# Swapping side chains in a minibinder against a bacterial phosphatase domain

The target is a phosphotyrosine protein phosphatase I domain-containing protein from bacteria.

Target sequence: MKILFICRGNVGRSQVATELYNQKHPNQASSAGTIVDVPGQKLSERSGATNAIIVMKELSIDMSDNITTQLTQNMLDNYDKVVVMAEPENIPEYLSKSSKFEYWDVLDMRGQDLSITRKLRDQIKELIVQRLD

Starting minibinder: SLSFAEKVLKILEEKKEKILDRLEKNEGKRQIELFFIAERRLKAKAEAAIYDDSNEDSKKELVERLKNILIRFGGESEKDVEKLFKERLGVV

Structure prediction before any mutation:
């Protein structure tokens, strides 16, 4: 199943979900953000990605060279499902009205300490198992 | 007197019935569910901040979240929301 994972900045939640899903389903998921500061920037260059990179390295997954992608409406056409973890009040209407839309209530990793970031990673892993596997 | 966070919560509570009526008439179940999630998150942030009126970053967060809820789910204009916030919260 081809899945597009969405969060706000594409530096935490959506990047983590994509890597965890692709670990079991190679090359089947991608990610984007609803409001990306610098599209195309490496995660290693984003201070907001630091703890997400660390907690994924604990699982032997290196996200350092991943890039940020700004969501556009036409991207939805390439996926079977679009999983959104952005704050509900910031979700564009075309996304929340799509038949492919599924919402996961996962807090933003940005600004969280390492312990909370690890818990959010584990929450995403469990959601993948419960909702997508 | 109400803290800043309590004033934010009061505004949300005063607006809730009108928001739900608008969503029921014009949108549907999914948008109502998304509104309840946004409400829950705003309430959690506000409740954590009730006893800390000195945190300007927290106040900015509460204002921005409430503004986006009123616009996205309530259908209010940015101009009307800014006027309301100036009058009720003292925010420009």
């Amino acid at each position: 199943m081809k899945i597009l994972f969405i969060c706000r900045g594409n530096v935490g939640r959506s990047q983590v979900a994509t890597e965890l899903y692709n670990q079991k389903h190679p090359n089947q998921a991608s990610s984007a953000g609803t409001i990306v500061d610098v599209p195309g920037q490496k995660l290693s260059e984003r201070s907001g990605a630091t703890n997400a990179i660390i907690v994924m390295k604990e699982l032997s997954i290196d996200m350092s060279d991943n890039i940020t992608t700004q969501l556009t409406q036409n991207m939805l056409d390439n996926y079977d499902k679009v999983v959104v973890m952005a704050e509900p009040e910031n979700i564009p209407e075309y996304l929340s009205k799509s038949s492919k839309f599924e919402y996961w209530d996962v807090l933003d990793m940005r600004g969280q300490d390492l312990s909370i970031t690890r818990k959010l990673r584990d929450q995403i892993k469990e959601l993948i198992v419960q909702r997508l596997d | 007197s109400l803290s800043f966070a309590e004033k934010v919560l009061k505004i949300l509570e005063e607006k809730k019935e009108k928001i739900l009526d608008r969503l029921e008439k014009n949108e549907g179940k999914r948008q109502i569910e998304l509104f309840f999630i946004a409400e829950r998150r705003l309430k959690a942030k506000a409740e954590a901040a009730i006893y800390d009126d000195s945190n300007e970053d927290s106040k900015k967060e509460l204002v921005e979240r409430l503004k986006n809820i009123l616009i996205r789910f309530g259908g209010e204009s940015e101009k009307d929301v800014e006027k309301l916030f100036k009058e009720r919260l003292g925010v420009v």

All structures and outcomes here are model predictions, so experiments might show something different.

## Helix 1, away from the target

The first mutant, Leu23Ala in the binder's helix 1, ranks better than the start and becomes the working design. Neither leucine nor alanine keeps a contact with the target here. Elsewhere, binder Arg30 comes to rest against target Ser96, so the smaller side chain may help indirectly, by letting the helices settle differently.

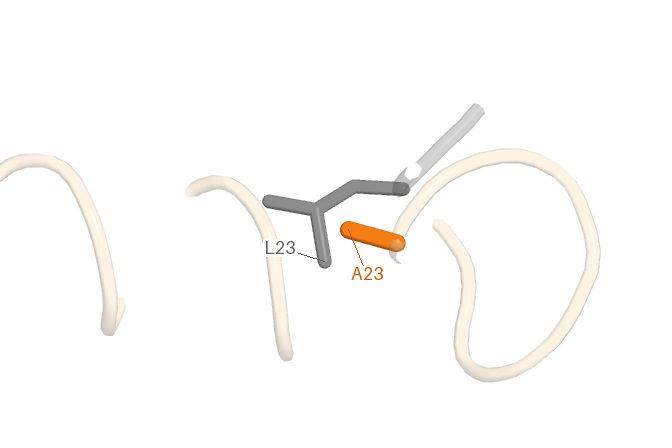
Leu23Ala, with the old side chain gray and the new one orange; target residues, blue in the close-ups, are too distant to appear here. Each close-up shows one of several predicted models, with close polar atoms joined by dashes; the description keeps to bonds found in a majority of the models.

## Helix 3 and the target's Glu89 to Ser96 stretch

Arg72Lys ranks worse and is set aside. In the working design, binder Arg72 lies against target Glu89 and Glu93 and hydrogen-bonds to Ser96 and the backbone of Ile91. Lysine keeps the backbone bond and touches target Pro88 and Glu89, but loses Glu93 and Ser96. Positive charge alone seems insufficient: arginine's broad guanidinium group can bridge more partners than lysine's single amine.

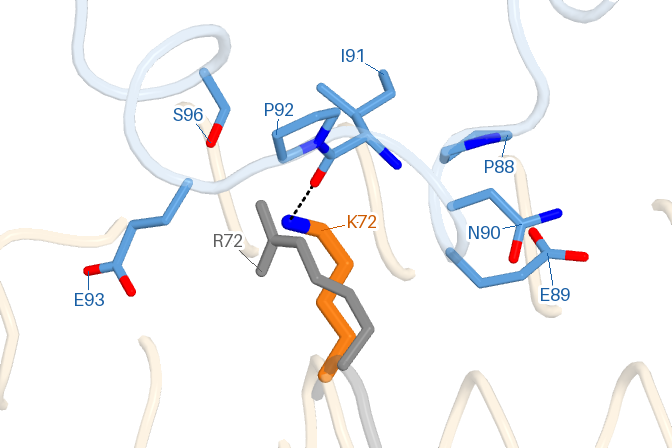
Arg72Lys beside target Pro88 through Glu93 and Ser96.

## Around the edges of the interface

The double mutant Gln31Gly/Val63Ala is superior by the score, and both swaps are carried forward. Glycine in helix 2 gives up the glutamine's hydrogen bond to target Ser96, while binder Glu27 gains one to that serine. Position 63, in helix 3, has no lasting target contact before or after, and binder Asn68 loses its bond to target Asn90. The change of partner at Ser96 may be favorable, but neither swap can be credited alone.

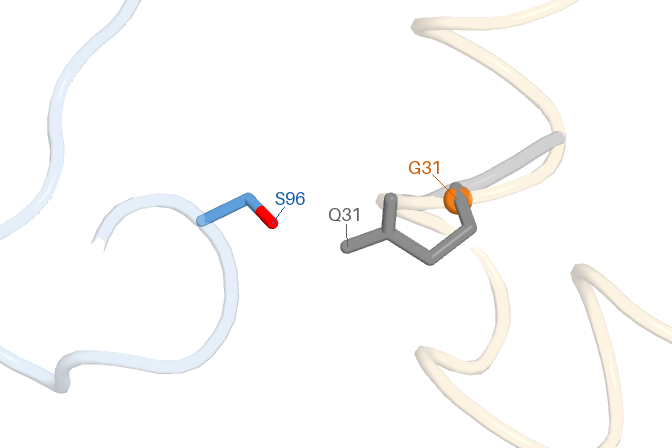
Gln31Gly next to target Ser96.

Ala44Glu, in helix 2, also ranks better and joins the working design. Neither residue holds on to the target. Nearby, binder Arg41 trades its salt bridge with target Glu87 for contact with Leu107. The glutamate, about one helical turn away, could be redirecting that arginine, although no direct contact explains the gain.

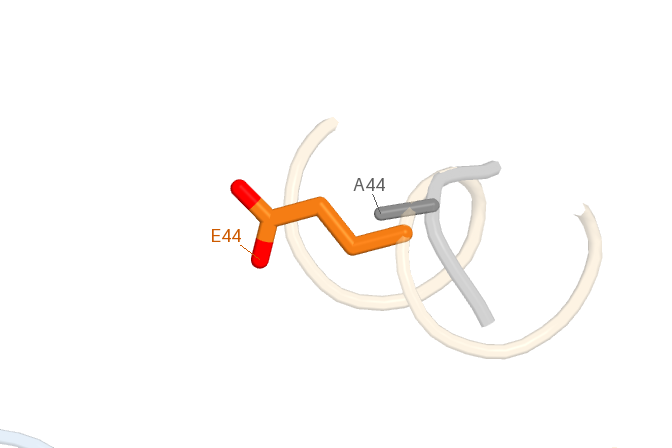
Ala44Glu, with no target residue near enough to draw.

## Side chains converging on target Ser96

With Arg72Glu the binder ranks far worse, so arginine stays. Glutamate retains only the contact with target Glu89 and makes neither hydrogen bond, while binder Arg30 stops leaning on target Ser96. A carboxylate cannot donate a bond to a backbone carbonyl, and it is probably repelled by target Glu89 and Glu93.

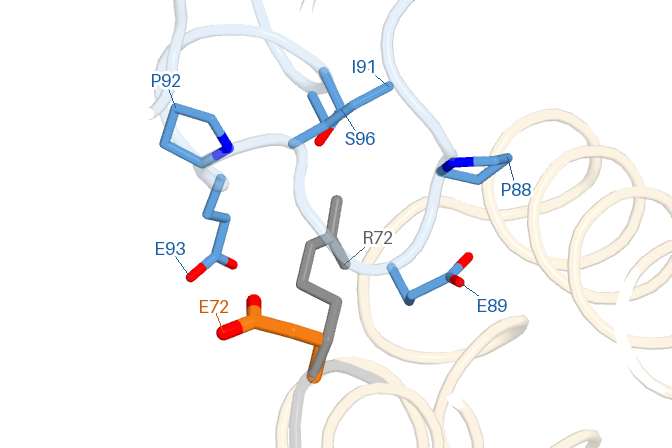
Arg72Glu with target Pro88, Glu89, Ile91, Pro92, Glu93 and Ser96.

Arg30Phe, in helix 2, is far inferior by the score and is dropped. The arginine hydrogen-bonds to the target backbone at Ser96 and Ser98 and rests against Ser96 and Phe101. Phenylalanine keeps just the Phe101 contact. Binder Glu27 also lets go of target Ser96 and Lys97, and binder Arg65 loses its salt bridge to Glu89. A new contact between binder Leu34 and target Ile91 apparently cannot make up for this polar network.

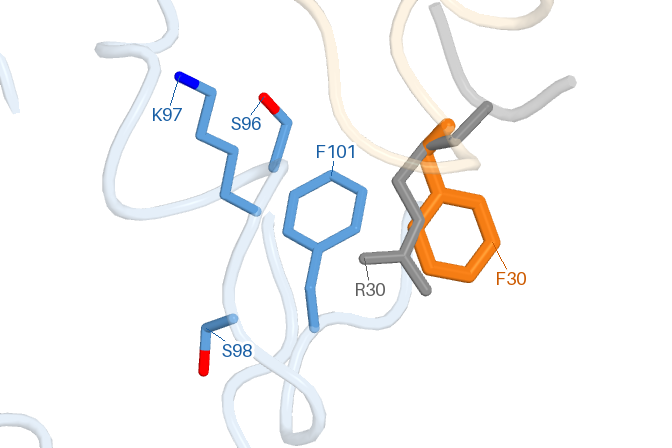
Arg30Phe facing target Ser96, Lys97, Ser98 and Phe101.

The helix 1 swap Glu27Thr ranks far worse than the working design. Threonine still touches target Lys97 and removes a close approach of like charges with Glu93, but the hydrogen bond to Ser96 disappears. It is probably too short to reach. Relieving an apparent repulsion can cost more than it returns when the same side chain makes a useful bond.

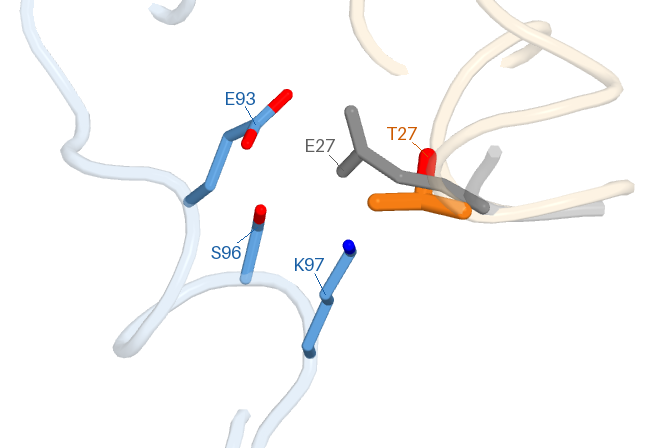
Glu27Thr near target Glu93, Ser96 and Lys97.

## The target's Pro88 patch and its borders

Leu34Tyr, in helix 2, scores as far inferior, and leucine is retained. Leucine sits among target Pro88, Phe101 and Tyr103, whose rings suit a compact hydrophobic partner. Tyrosine meets Ser96 and Phe101 instead, and binder Arg30 loses its packing against both, along with its bond to the Ser98 backbone. The larger ring likely fits the patch poorly and displaces its neighbor.

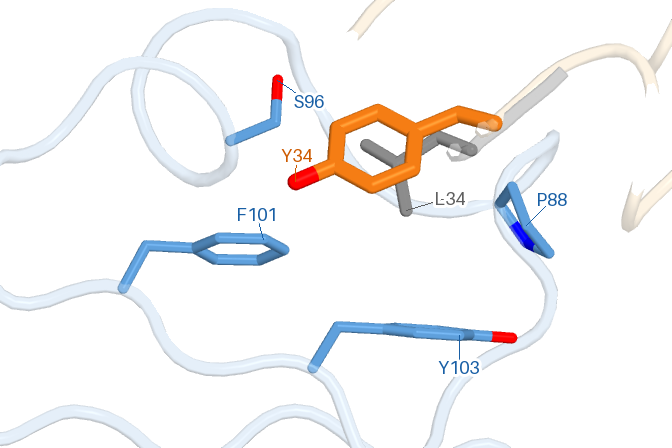
Leu34Tyr among target Pro88, Ser96, Phe101 and Tyr103.

Ala38Arg/Asn68Asp ranks far worse, and neither swap is kept. Beforehand, Ala38 in helix 2 touches target Pro88, and Asn68 in helix 3 touches target Glu89. The mutant cannot be placed reliably on the target, so its contacts are unknown. Crowding at the proline and repulsion from the glutamate are both plausible, but this pair does not separate them.

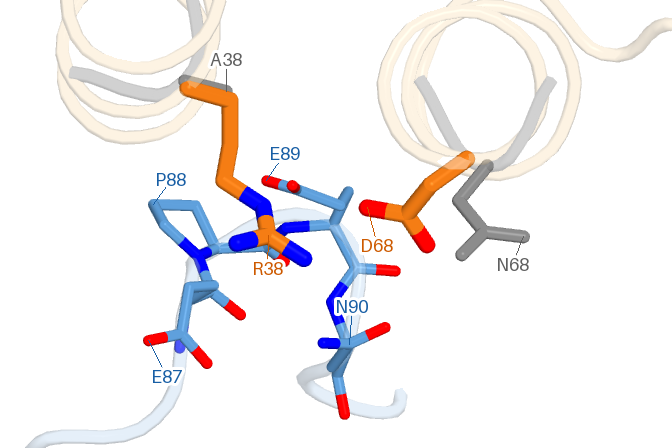
Ala38Arg/Asn68Asp laid onto the earlier design's pose, with target Glu87, Pro88, Glu89 and Asn90.

Arg40Phe leaves the ranking about where it was, and the working design is unchanged. The helix 2 arginine forms a salt bridge with target Asp105, whereas phenylalanine finds no stable partner. That bridge appears dispensable, perhaps because binder Arg41 also pairs with Asp105.

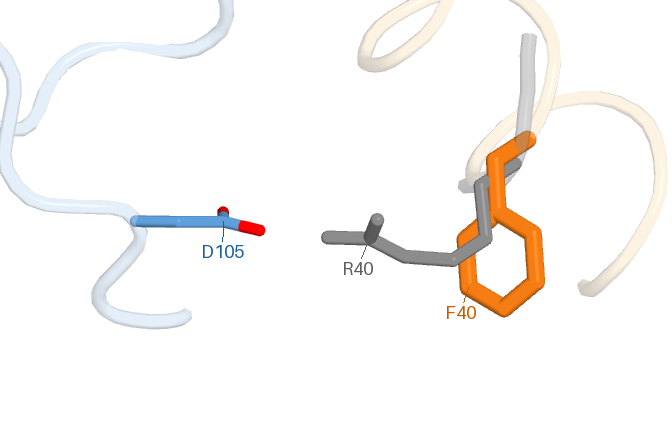
Arg40Phe and target Asp105.

## Along the target's Glu89 loop

Arg72Gln is far inferior by the score and is discarded. Glutamine preserves the contact with target Glu89 and the bond to the Ile91 backbone, yet misses Glu93 and Ser96. Lysine and glutamate lose those same partners, which suggests that arginine's reach matters. Lysine's milder penalty hints that positive charge also helps on this acidic surface.

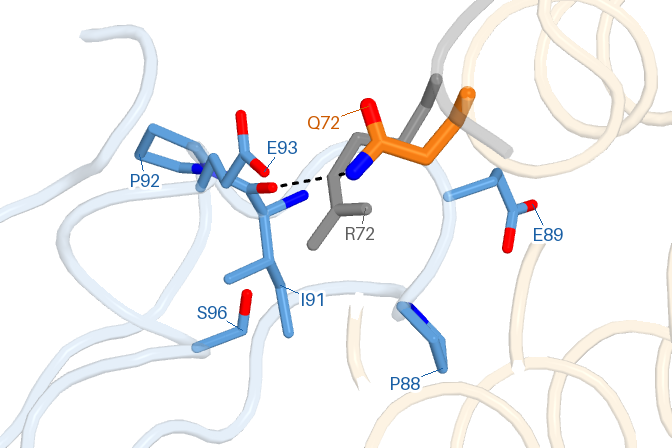
Arg72Gln alongside target Pro88, Glu89, Ile91, Pro92, Glu93 and Ser96.

The single swap Ala38His ranks far worse, so alanine remains. Its methyl group rests on target Pro88, while the histidine mutant yields no trustworthy bound arrangement. Together with the earlier mutant carrying arginine here, this suggests that there is room for only a small side chain.

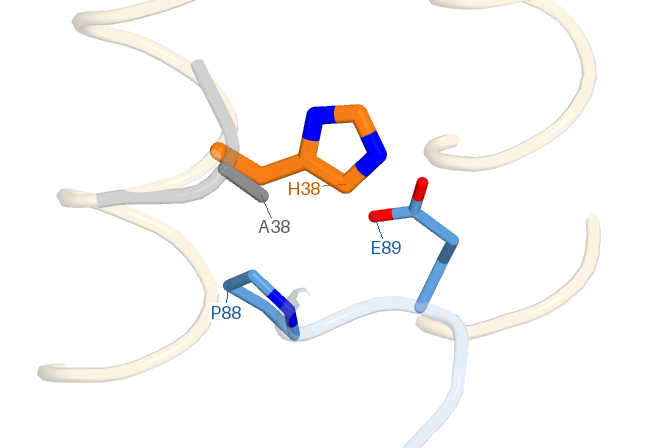
Ala38His by target Pro88 and Glu89.

Ile69Val, in helix 3, comes out roughly level with the working design and is not adopted. Both branched side chains lie against target Glu89, so isoleucine's extra carbon seems to contribute little.

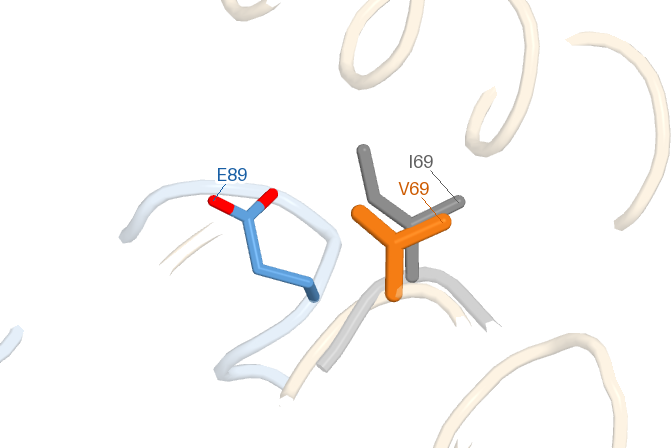
Ile69Val next to target Glu89.

## Helices 1 and 2, from target Glu93 to Asp105

Reversing a charge with Arg30Glu gives a far worse rank, and the swap is rejected. Glutamate still meets target Phe101 but loses the packing against Ser96 and the backbone bonds at Ser96 and Ser98. Binder Arg41 also parts from target Leu107. Neither glutamate nor phenylalanine has a side-chain donor for backbone carbonyls, which probably explains why both fare so poorly here.

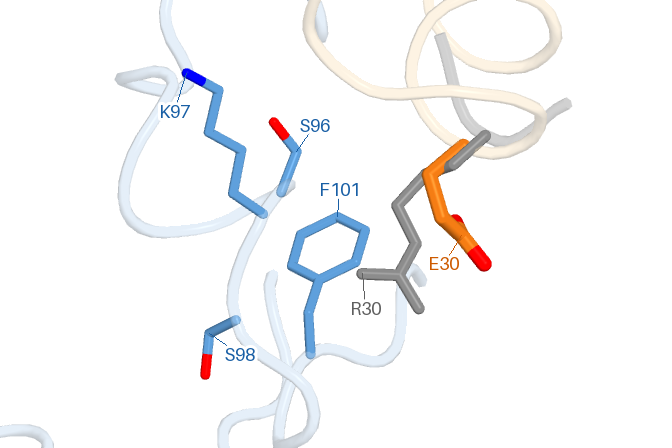
Arg30Glu opposite target Ser96, Lys97, Ser98 and Phe101.

By the score, Ile37Arg/Asn68Lys is inferior and goes no further. Isoleucine in helix 2 covers target Pro88 and Tyr103; arginine keeps Tyr103 and bridges to Asp105 but leaves the proline. Binder Lys68 stays against target Glu89 and adds a hydrogen bond to Asn90. Elsewhere, binder Glu27 gains contact with target Glu93 and binder Arg65 pairs with Glu87, while binder Arg41 and Ile69 lose target Leu107 and Glu89, respectively. The new polar links may not repay the lost packing, though the cost cannot be assigned to either swap.

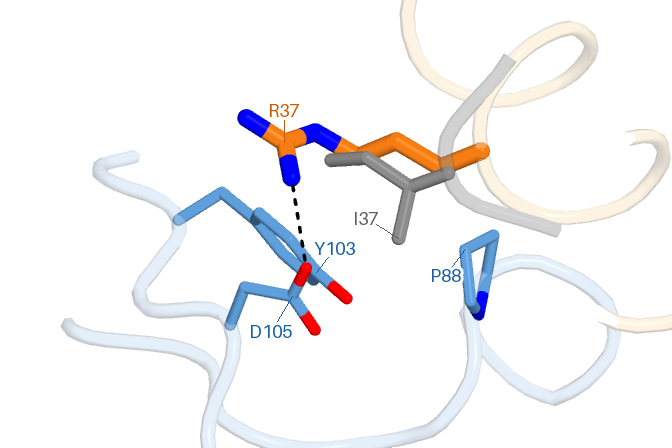
Ile37Arg with target Pro88, Tyr103 and Asp105.

Glu27Trp ranks far worse, leaving glutamate in place. Tryptophan lies against target Glu93 and Lys97 and hydrogen-bonds to Glu93 rather than Ser96. Binder Arg72 loses its hold on Glu93 and Ser96, and binder Arg30 no longer packs against Ser96. As with threonine, the missing bond to the serine is a likely cause, here perhaps compounded by a bulky ring disturbing its neighbors.

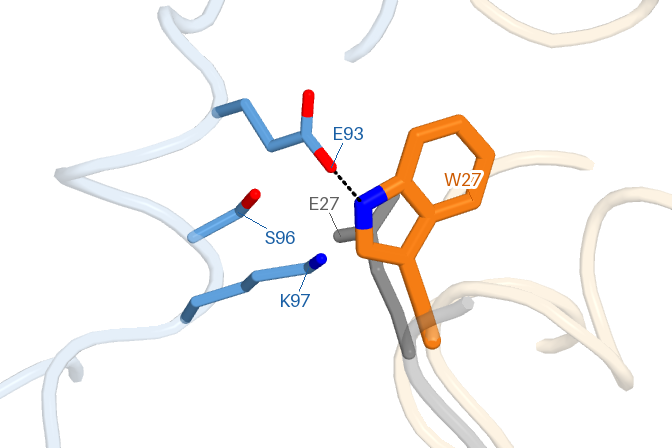
Glu27Trp beside target Glu93, Ser96 and Lys97.

## The interface as a whole

The best design overall carries Leu23Ala/Gln31Gly/Ala44Glu/Val63Ala. It ranks far better than the start, and its interface is predicted with confidence. None of the new residues keeps a target contact, so any gain in predicted affinity seems to be indirect.

Final sequence: SLSFAEKVLKILEEKKEKILDRAEKNEGKRGIELFFIAERRLKEKAEAAIYDDSNEDSKKELAERLKNILIRFGGESEKDVEKLFKERLGVV

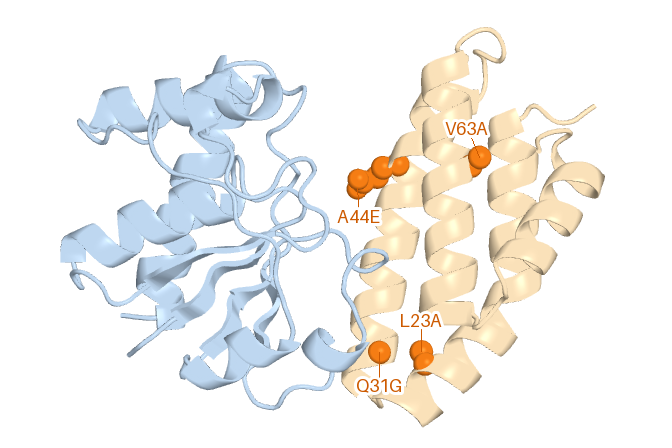
The final complex, with the target pale blue, the binder pale orange and the side chains that differ from the start as orange spheres.

The predictions favor a binder that covers target Pro88, Phe101 and Tyr103 with compact hydrophobic side chains: leucine at binder position 34, a small alanine at 38 and, less certainly, isoleucine at 37. Binder Phe73 also touches the proline, but is untested.

Beside that patch, they favor a polar network around target Ser96. Binder Glu27 bonds to the serine, Arg30 donates bonds to the backbone at Ser96 and Ser98, and Arg72 reaches across the acidic surface to both Ile91 and Ser96. Binder positions 40 and 69 are more forgiving, accepting phenylalanine and valine respectively.

The changes to avoid, on these predictions, are added bulk at binder positions 34 and 38 and replacements at 27, 30 or 72 that break the network, even when they conserve charge or add new contacts. The favored swaps lie around these central residues and leave them in place.